# Fitting a nanobody to an actinomycete thioesterase

This site on a thioesterase from Actinomycetes poses a mixed chemical problem. Exposed arginines offer charge pairing and hydrogen bonds, while nearby leucine, methionine and valine side chains offer nonpolar surface. A binder must accommodate both without burying a charge that has no partner. Our binder is a 119-residue nanobody, and each candidate is made from the best design so far, the current lead. All structures and binding outcomes here are model predictions, and experiments could disagree.

Target sequence: MDTTTNALGRAAAPAGGKWFSPAQPPEEARIRLFLMPHAGGGAASYRGWNRLLPADIGVQALTLPGRQSRRAEPLAMDWEALLDDLHEALLDNLDDRPYAFFGHCIGAMLAYRLAVRLEDGGDPPPSLLGMSGWAPEGFYQGPPDRKNLSMEQVGELLKGLGAFPEELWSDPDMLELVMPPVIADMRAAMQYEDDGAVVECPLVSYAGQSDPLVVEPDAMAAWPERSRRYLGHNEYPGTHFYIGEHTAAVMSDFARRLIRITDDR

Starting nanobody: QVQLQESGGGLVQAGGSLRLSCAASGSISTFYNMGWYRQAPGKLRELVAAIDDDGNTRYADSVKGRFTISRDNAKNTVYLQMNSLKAEDTAVYYCNADEMRGYLDYAYWGQGTQVTVSS

The predicted pose of the binder on its target:
């Protein structure tokens, strides 16, 4: 019998359940960190990241429908419905501890829009947002009709951007094994329309120096306008997946900022 | 080129046991997750059990206490011990293995093995 009660006196949502891994933060965690992955990713994308963080930060990684532990579920391809479902799942999972979001790629966009919703709803906001490899304008390089593209058309756009290995696109078996959740996530992201929202919570941004999704134009430069407490920008050698080679440096910088913010409260 | 081959399915009377095996070949790295799914006619495929490379397990509520998943990382093989079988366990059982190559998540599937539980 493992029913737990959250800080509001309600039974905790079962297993946070399919959205976050682990479903509950480590018991001793003082600060919660939600990690939100790139297109096609999930909690497995963040395996081992907890070991790069101070013990008082408890990591919970997001898995969207249709991949990894959730592969039996349909892929989520409607941006607003996905955000609604994630928002509800998050609220059911939160307690009274301070928490933060770190997101890469579309995970940054999810994190940003969740923070907007939390502030608009009068809920306690995250203590810090980490925005990696994605602009607040969303997928600004998409065609004018991007909201109506088929999965095949989205796949062609992704191929043309050069963010993924060329050999992936030439092998039908690899396309079948790997790309469906990537394409679904990007299709959902193409529905996003930027409203210019400004969050009160602190925000720091990160990118690869050669990331084709954000470097032309310098799309990451729009982040300072989206938070009243913008903390700065860090760049690292690499492309869209620079974070795989610089995980420790990024997490060290993010954790120091997060601890300082939560200690000043 | 990863290929998954299930074995051990068949016909069994209710209350009986079966052991499924699934061997993976062609992988360069260890799978971070291996598992079993099942699909009965007219139903959606559902998770039965999964086990990660640290040995953490997860089970569908309908099989908890009756089924046990295990893996042998040296052989890239996952096993499902199915005890106290019920008619509702009748399905095609599919092996799954998940591999992370850099930032790409590869999900591999076997061809399936039929399990039929007679009442």
């Amino acid at each position: 019998m493992d029913t737990t009660t959250n800080a509001l006196g309600r039974a905790a949502a079962p297993a946070g359940g399919k959205w976050f891994s682990p479903a509950q933060p480590p018991e001793e965690a003082r600060i919660r960190l939600f990690l939100m992955p790139h297109a096609g990713g999930g909690a497995a994308s963040y395996r081992g990241w907890n070991r790069l963080l101070p013990a008082d930060i408890g990591v919970q990684a997001l898995t969207l429908p249709g991949r990894q532990s959730r592969r039996a579920e349909p892929l989520a391809m409607d941006w607003e419905a996905l955000l609604d479902d994630l928002h509800e799942a998050l609220l059911d999972n939160l307690d009274d501890r301070p928490y933060a979001f770190f997101g890469h790629c579309i995970g940054a966009m999810l994190a940003y829009r969740l923070a907007v919703r939390l502030e608009d709803g009068g809920d306690p906001p995250p203590s810090l947002l980490g925005m990696s490899g994605w602009a607040p304008e969303g997928f600004y390089q998409g065609p004018p009709d991007r909201k109506n593209l088929s999965m095949e058309q989205v796949g062609e756009l992704l191929k043309g951007l050069g963010a993924f290995p060329e050999e992936l696109w030439s092998d039908p078996d690899m396309l079948e094994l790997v790309m469906p959740p990537v394409i679904a996530d990007m299709r959902a992201a193409m529905q996003y329309e930027d409203d210019g929202a400004v969050v009160e919570c602190p925000l720091v941004s990160y990118a690869g120096q050669s990331d084709p999704l954000v470097v032309e134009p310098d799309a990451m430069a729009a982040w300072p306008e989206r938070s009243r407490r913008y903390l700065g920008h860090n760049e690292y050698p690499g492309t869209h997946f620079y974070i795989g080679e610089h995980t420790a440096a990024v997490m060290s910088d993010f954790a120091r900022r997060l601890i300082r913010i939560t200690d000043d409260r | 080129q990863v290929q998954l081959q299930e074995s051990g399915g068949g016909l069994v009377q209710a209350g009986g046991s079966l052991r499924l095996s699934c061997a993976a070949s062609g992988s360069i790295s260890t799978f971070y997750n291996m598992g079993w799914y099942r699909q009965a006619p007219g139903k959606l495929r559902e998770l039965v059990a999964a086990i990660d490379d640290d040995g953490n397990t997860r089970y569908a509520d309908s099989v908890k206490g009756r089924f046990t998943i295990s893996r042998d990382n040296a052989k890239n093989t996952v096993y499902l011990q199915m005890n106290s079988l019920k008619a509702e366990d009748t399905a095609v059982y599919y092996c799954n293995a998940d591999e992370m190559r850099g930032y790409l998540d590869y999900a591999y599937w076997g061809q399936g093995t039929q399990v039929t539980v007679s009442s």

Numbering runs sequentially along each chain and follows no antibody scheme. Substitutions are always in the nanobody, whose binding loops are CDR1, CDR2 and CDR3.

## 1. Tyr32Asp/Arg58Glu/Asp105Phe/Tyr106Phe

Tyr32 in CDR1 rests on target Ala44 and Arg47, and Arg58 in CDR2 on target Ser69. In CDR3, Asp105 hydrogen-bonds to target Gln68, and Tyr106 lies against target Met174 and Val178. Compared with the starting design, this candidate is predicted to reduce affinity sharply.

It has no reliable modelled pose, so its contacts are unknown. Losing a ring at 32 or a polar partner at 105 could be costly, but no single substitution can be blamed. The starting design remains the lead.

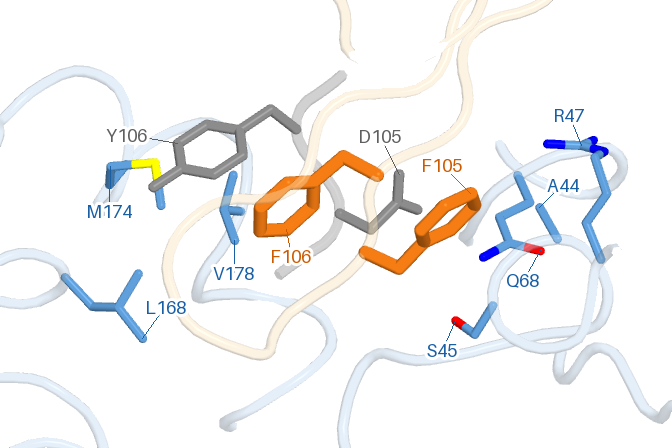
Tyr106Phe and Asp105Phe near target Gln68, Met174 and Val178, with old side chains gray, new ones orange and target residues blue. In every panel, a dashed line is a polar contact in that particular model; only those that persist from model to model count as bonds in the text.

## 2. Phe31Leu/Asn33Glu/Tyr103Phe/Ala107Asp

Phe31 and Asn33 in CDR1 make no lasting contact. In CDR3, Tyr103 touches target Pro165 and Phe241 and hydrogen-bonds through its backbone to target His38, while Ala107 grazes target Arg71 and Leu177. The short version: likely better binding.

Glu33 and Asp107 both form salt bridges with target Arg71, and Asp107 adds a backbone-to-backbone hydrogen bond with target Leu177. Phe103 keeps its backbone bond and nestles among target His38, Phe241, Ile243 and Gly244, while Leu31 stays unengaged. Pairing acids with an arginine plausibly helps, though the credit belongs to the whole set. This becomes the current lead.

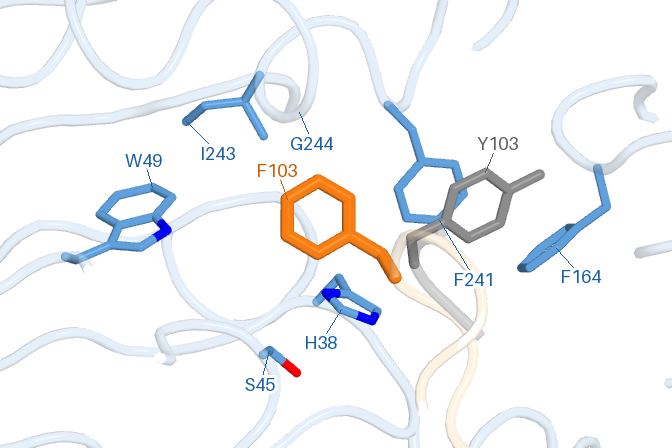
Tyr103Phe beside target His38, Phe241, Ile243 and Gly244.

## 3. Asp53Tyr/Tyr106Leu/Tyr108Gly

Asp53 in CDR2 forms a salt bridge with target Arg47. In CDR3, Tyr106 covers target Met174, Leu177 and Val178, and Tyr108 also meets that leucine. The combination probably impairs binding severely.

No dependable binding arrangement emerges. Removing a charge pair along with two aromatic rings may weaken the polar and nonpolar parts of the interface at once. The lead is unchanged.

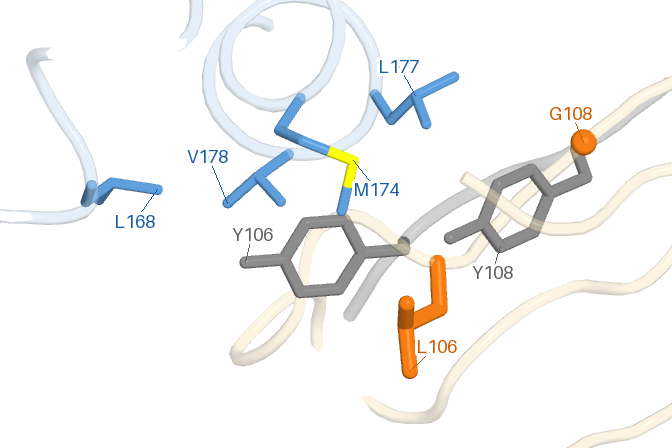
Tyr106Leu and Tyr108Gly, laid onto the earlier design's pose, near target Met174, Leu177 and Val178.

## 4. Ile28Asp

Ile28 sits in CDR1 and has no persistent contact with the target. The predicted effect on binding, judged against the current lead, is an improvement.

Asp28 makes no persistent contact either, so the contacts do not explain the gain. An effect on loop shape or overall charge is conceivable. Asp28 is carried forward in the new lead.

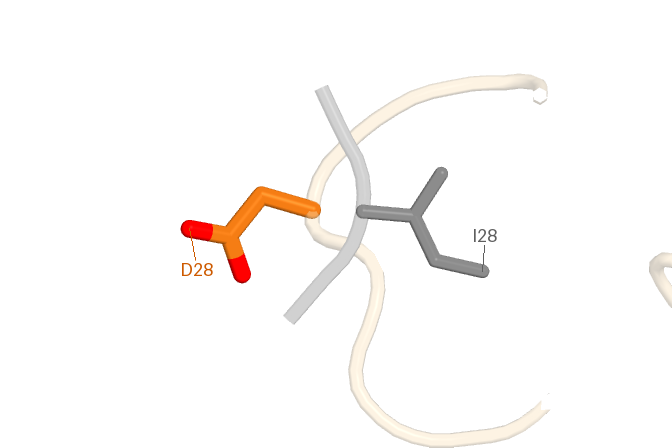
Ile28Asp, with no target residue close enough to draw.

## 5. Asn56Asp

Asn56 in CDR2 does not consistently touch the target. In the model, the Asn56Asp variant performs about on par with the current lead.

Asp56 is similarly unengaged, which suggests that extra negative charge is not useful everywhere. The lead keeps Asn56.

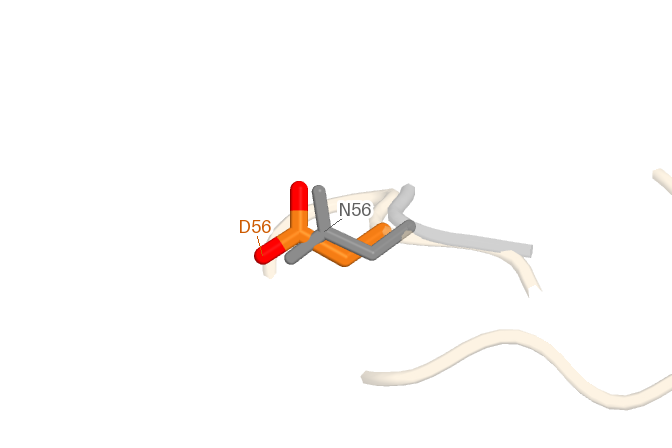
Asn56Asp, with no target residue near enough to show.

## 6. Tyr32Gln/Phe103Val/Leu104Tyr

Tyr32 leans on target Ala44 and Arg47, and Phe103 sits among target His38, Phe241, Ile243 and Gly244. Its CDR3 neighbour Leu104 contacts target Phe164, Leu168 and Val178. Given these substitutions, the variant is expected to fall short of the current lead.

Gln32 loses contact. Val103 retains the backbone bond to target His38 but packs only against target Phe241, and Tyr104 trades target Phe164 for Met174. Reduced packing at 32 and 103 is a reasonable explanation, and none of the substitutions is kept.

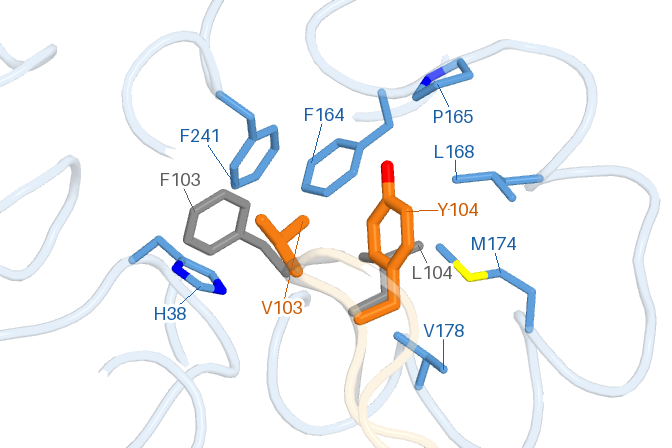
Leu104Tyr and Phe103Val near target His38, Leu168, Met174, Val178 and Phe241.

## 7. Tyr108Asn

Tyr108 lies against target Leu177. Its replacement by asparagine is predicted to reduce affinity greatly relative to the current lead.

The model cannot place this variant with confidence. Because the substitution stands alone, the loss traces to position 108. A small polar amide is presumably a poor stand-in for a ring against leucine, and the ring may also support CDR3 itself. Tyr108 stays.

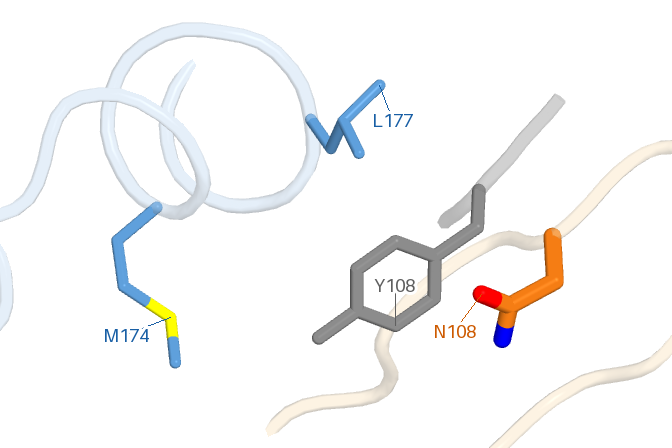
Tyr108Asn beside target Met174 and Leu177.

## 8. Leu31Phe/Asp105Asn/Tyr106Phe/Asp107Gly

Leu31 has no steady partner, Asp105 hydrogen-bonds to target Gln68, and Tyr106 spans target Met174, Leu177 and Val178. Asp107 pairs with target Arg71 and bonds to the backbone of target Leu177. In brief: likely much worse binding.

Phe31 finds no partner, Asn105 touches target Gln68 without the hydrogen bond, Phe106 loses target Leu177, and Gly107 only brushes its neighbours. Binder Asp54 also loses a salt bridge to target Arg47. Polar bonds and packing seem to erode together, perhaps helped by glycine loosening the loop. The lead stands.

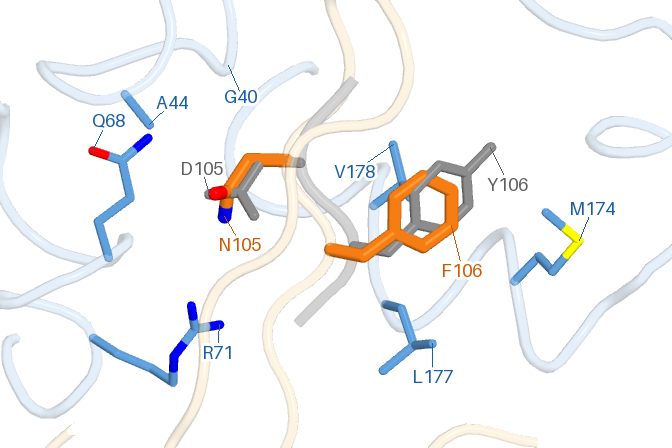
Tyr106Phe and Asp105Asn near target Gln68, Arg71, Met174, Leu177 and Val178.

## 9. Tyr108Trp

Here Tyr108, the partner of target Leu177, becomes a larger aromatic residue. This probably impairs binding by a wide margin.

Trp108 still touches target Leu177, but binder Asp107 loses its backbone bond to that residue, while a few contacts appear elsewhere. These shifts do not fully explain so large a drop. Since asparagine also fares badly, the position may need tyrosine's particular size and shape, and the lead keeps it.

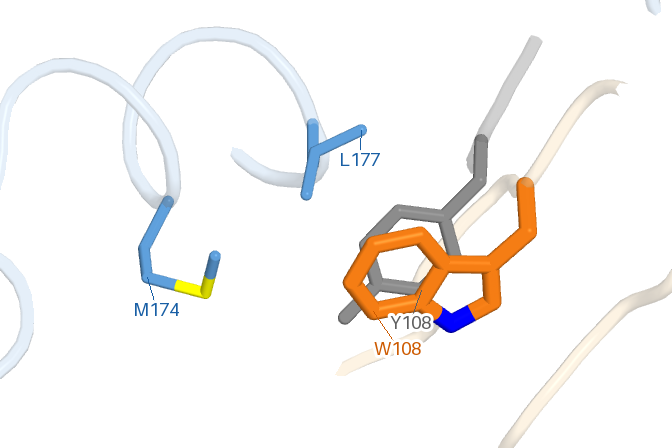
Tyr108Trp beside target Met174 and Leu177.

## 10. Asp53Asn/Tyr106Ser/Asp107Leu

Asp53 and Asp107 form salt bridges with target Arg47 and Arg71 respectively, and Tyr106 covers target Met174, Leu177 and Val178. Judged against the current lead, the computed effect on binding is a large reduction.

The model offers no trustworthy pose. Both acids are gone, and serine is too small to replace the ring's nonpolar surface, so several losses may be adding up. Nothing is carried forward.

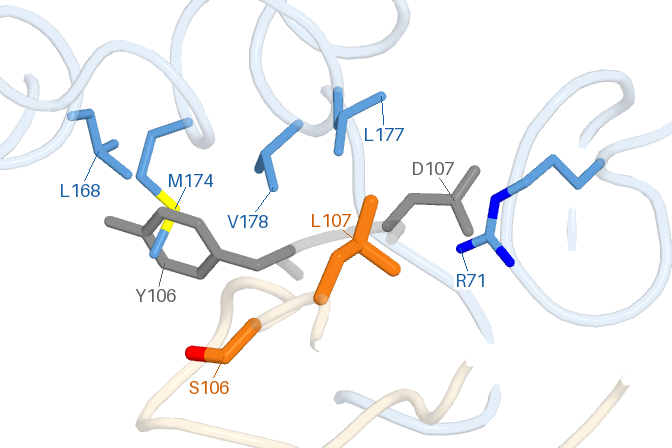
Asp107Leu and Tyr106Ser near target Arg71, Met174, Leu177 and Val178.

## 11. Phe103Tyr/Asp107Ile/Tyr108Trp

Phe103 sits by target His38 and Phe241, Asp107 bonds to target Arg71 and Leu177, and Tyr108 rests on the same leucine. This variant performs far worse than the current lead in the prediction.

Tyr103 keeps the backbone bond to target His38 and touches target Pro165 and Phe241. Ile107 makes only glancing contact, and Trp108 has no steady partner. Tyr108Trp is already unfavorable alone, so this result says little about the other two substitutions. The lead is retained.

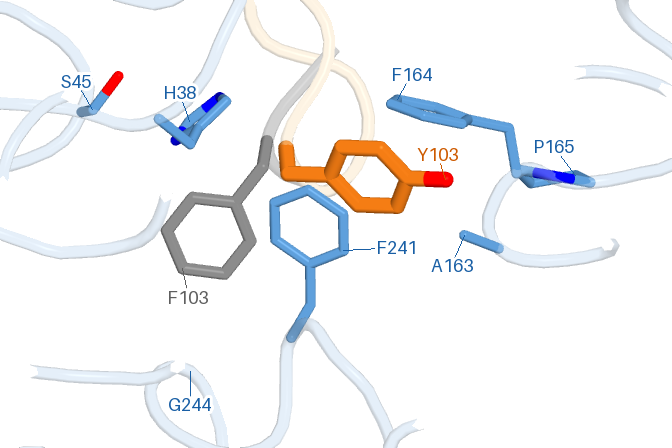
Phe103Tyr beside target His38, Pro165 and Phe241.

## 12. Tyr32Met/Met100Lys/Arg101Phe/Tyr106Lys

Tyr32 contacts target Ala44 and Arg47. In CDR3, Met100 also meets that alanine, Arg101 skims target Met174, and Tyr106 lies across target Met174, Leu177 and Val178. With these substitutions, the variant is expected to bind less well than the current lead.

Met32 reaches only target Ala44, and Lys100 disengages. Phe101 gains packing against target Leu168 and Met174. Lys106 keeps the tyrosine's partners but brings a charge to a nonpolar patch, which, with the lost contacts, may outweigh that gain. The set is dropped.

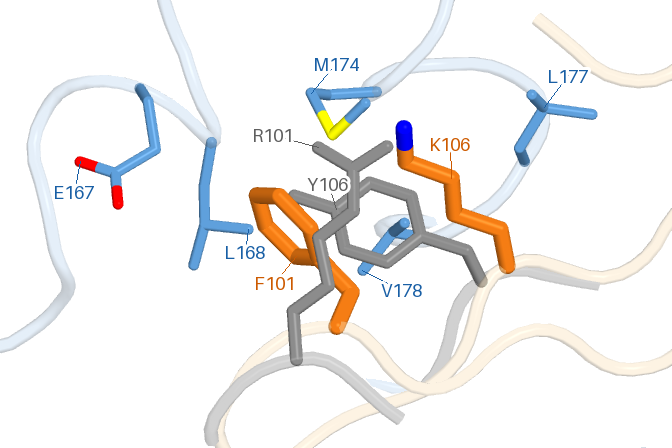
Tyr106Lys and Arg101Phe near target Leu168, Met174, Leu177 and Val178.

## 13. Tyr32Phe/Phe103Tyr/Asp107Pro

Tyr32 rests on target Ala44 and Arg47, and Phe103 on target His38, Phe241, Ile243 and Gly244. Asp107 holds its salt bridge to target Arg71 and its backbone bond to target Leu177. Compared with the current lead, this candidate is predicted to enhance affinity.

The pose shifts. Phe32 adds target Ala43 to its contacts, Tyr103 keeps target Phe241 and the backbone bond to target His38, and Pro107 packs against target Arg71 and Leu177. Binder Glu33 gives up its salt bridge, but binder Thr30, Glu33 and Tyr37 gain hydrogen bonds to target Arg47, Ser69 and Gln68 respectively.

Proline may stiffen CDR3 in a shape that suits this pose, although its contribution is not isolated. The acid at 107 is evidently dispensable in this combination, which becomes the current lead.

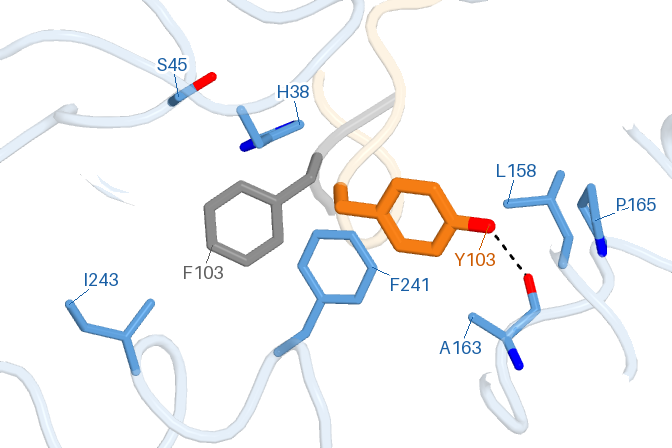
Phe103Tyr beside target His38 and Phe241.

## 14. Leu31Phe/Phe32Tyr/Glu33Asn

These substitutions restore the starting residues at three CDR1 positions. Leu31 grazes target Arg47, Phe32 contacts target Ala43, Ala44 and Arg47, and Glu33 hydrogen-bonds to the backbone of target Ser69. The short version: likely worse binding.

Phe31 and Asn33 make no lasting contact, and Tyr32 loses target Ala43. The hydrogen bonds from binder Thr30 to target Arg47 and from binder Asp54 to target Asn50 also disappear. The lead's CDR1 residues appear to help as a group, and they are kept.

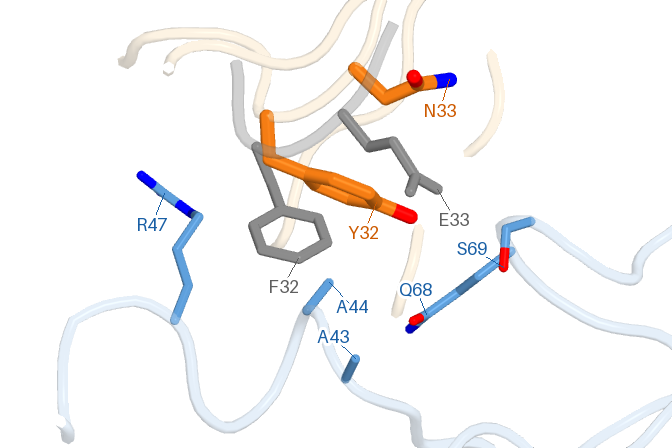
Phe32Tyr and Glu33Asn near target Ala43, Ala44, Arg47 and Ser69.

## What this target wants from a binder

The best design is candidate 13, which carries Ile28Asp/Phe31Leu/Tyr32Phe/Asn33Glu/Ala107Pro relative to the start. It is predicted to bind far better than the starting nanobody, and its interface is modelled with confidence.

Final nanobody: QVQLQESGGGLVQAGGSLRLSCAASGSDSTLFEMGWYRQAPGKLRELVAAIDDDGNTRYADSVKGRFTISRDNAKNTVYLQMNSLKAEDTAVYYCNADEMRGYLDYPYWGQGTQVTVSS

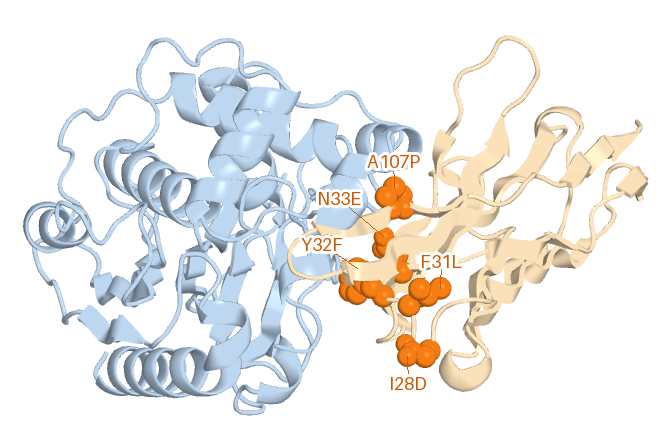
The final complex, with the target pale blue, the binder pale orange and side chains that differ from the start as orange spheres.

On the polar side, the predictions favor acids facing the target's arginines. Binder Asp53 pairs with target Arg47, Asp54 with target Arg51, and Asp98 and Asp105 with target Arg71. Binder Glu33 and framework Tyr37 hydrogen-bond to the target backbone at Ser69 and Gln68, while binder Arg58 pairs with target Glu73. Asp28 is favored too, without any steady contact.

On the nonpolar side, they favor an aromatic ring at binder position 32 against target Ala44 and Arg47, and another at 103 beside target Phe241. Binder Leu104, Tyr106, Pro107 and Tyr108 together cover the patch formed by target Pro165, Leu168, Met174, Leu177 and Val178.

The firmest warning concerns binder Tyr108, where both a smaller polar residue and a larger ring are predicted to be very costly on their own. The predictions also discourage replacing Tyr106, removing the ring at 32, and losing the acids at 53 or 105, though that evidence comes only from combined substitutions.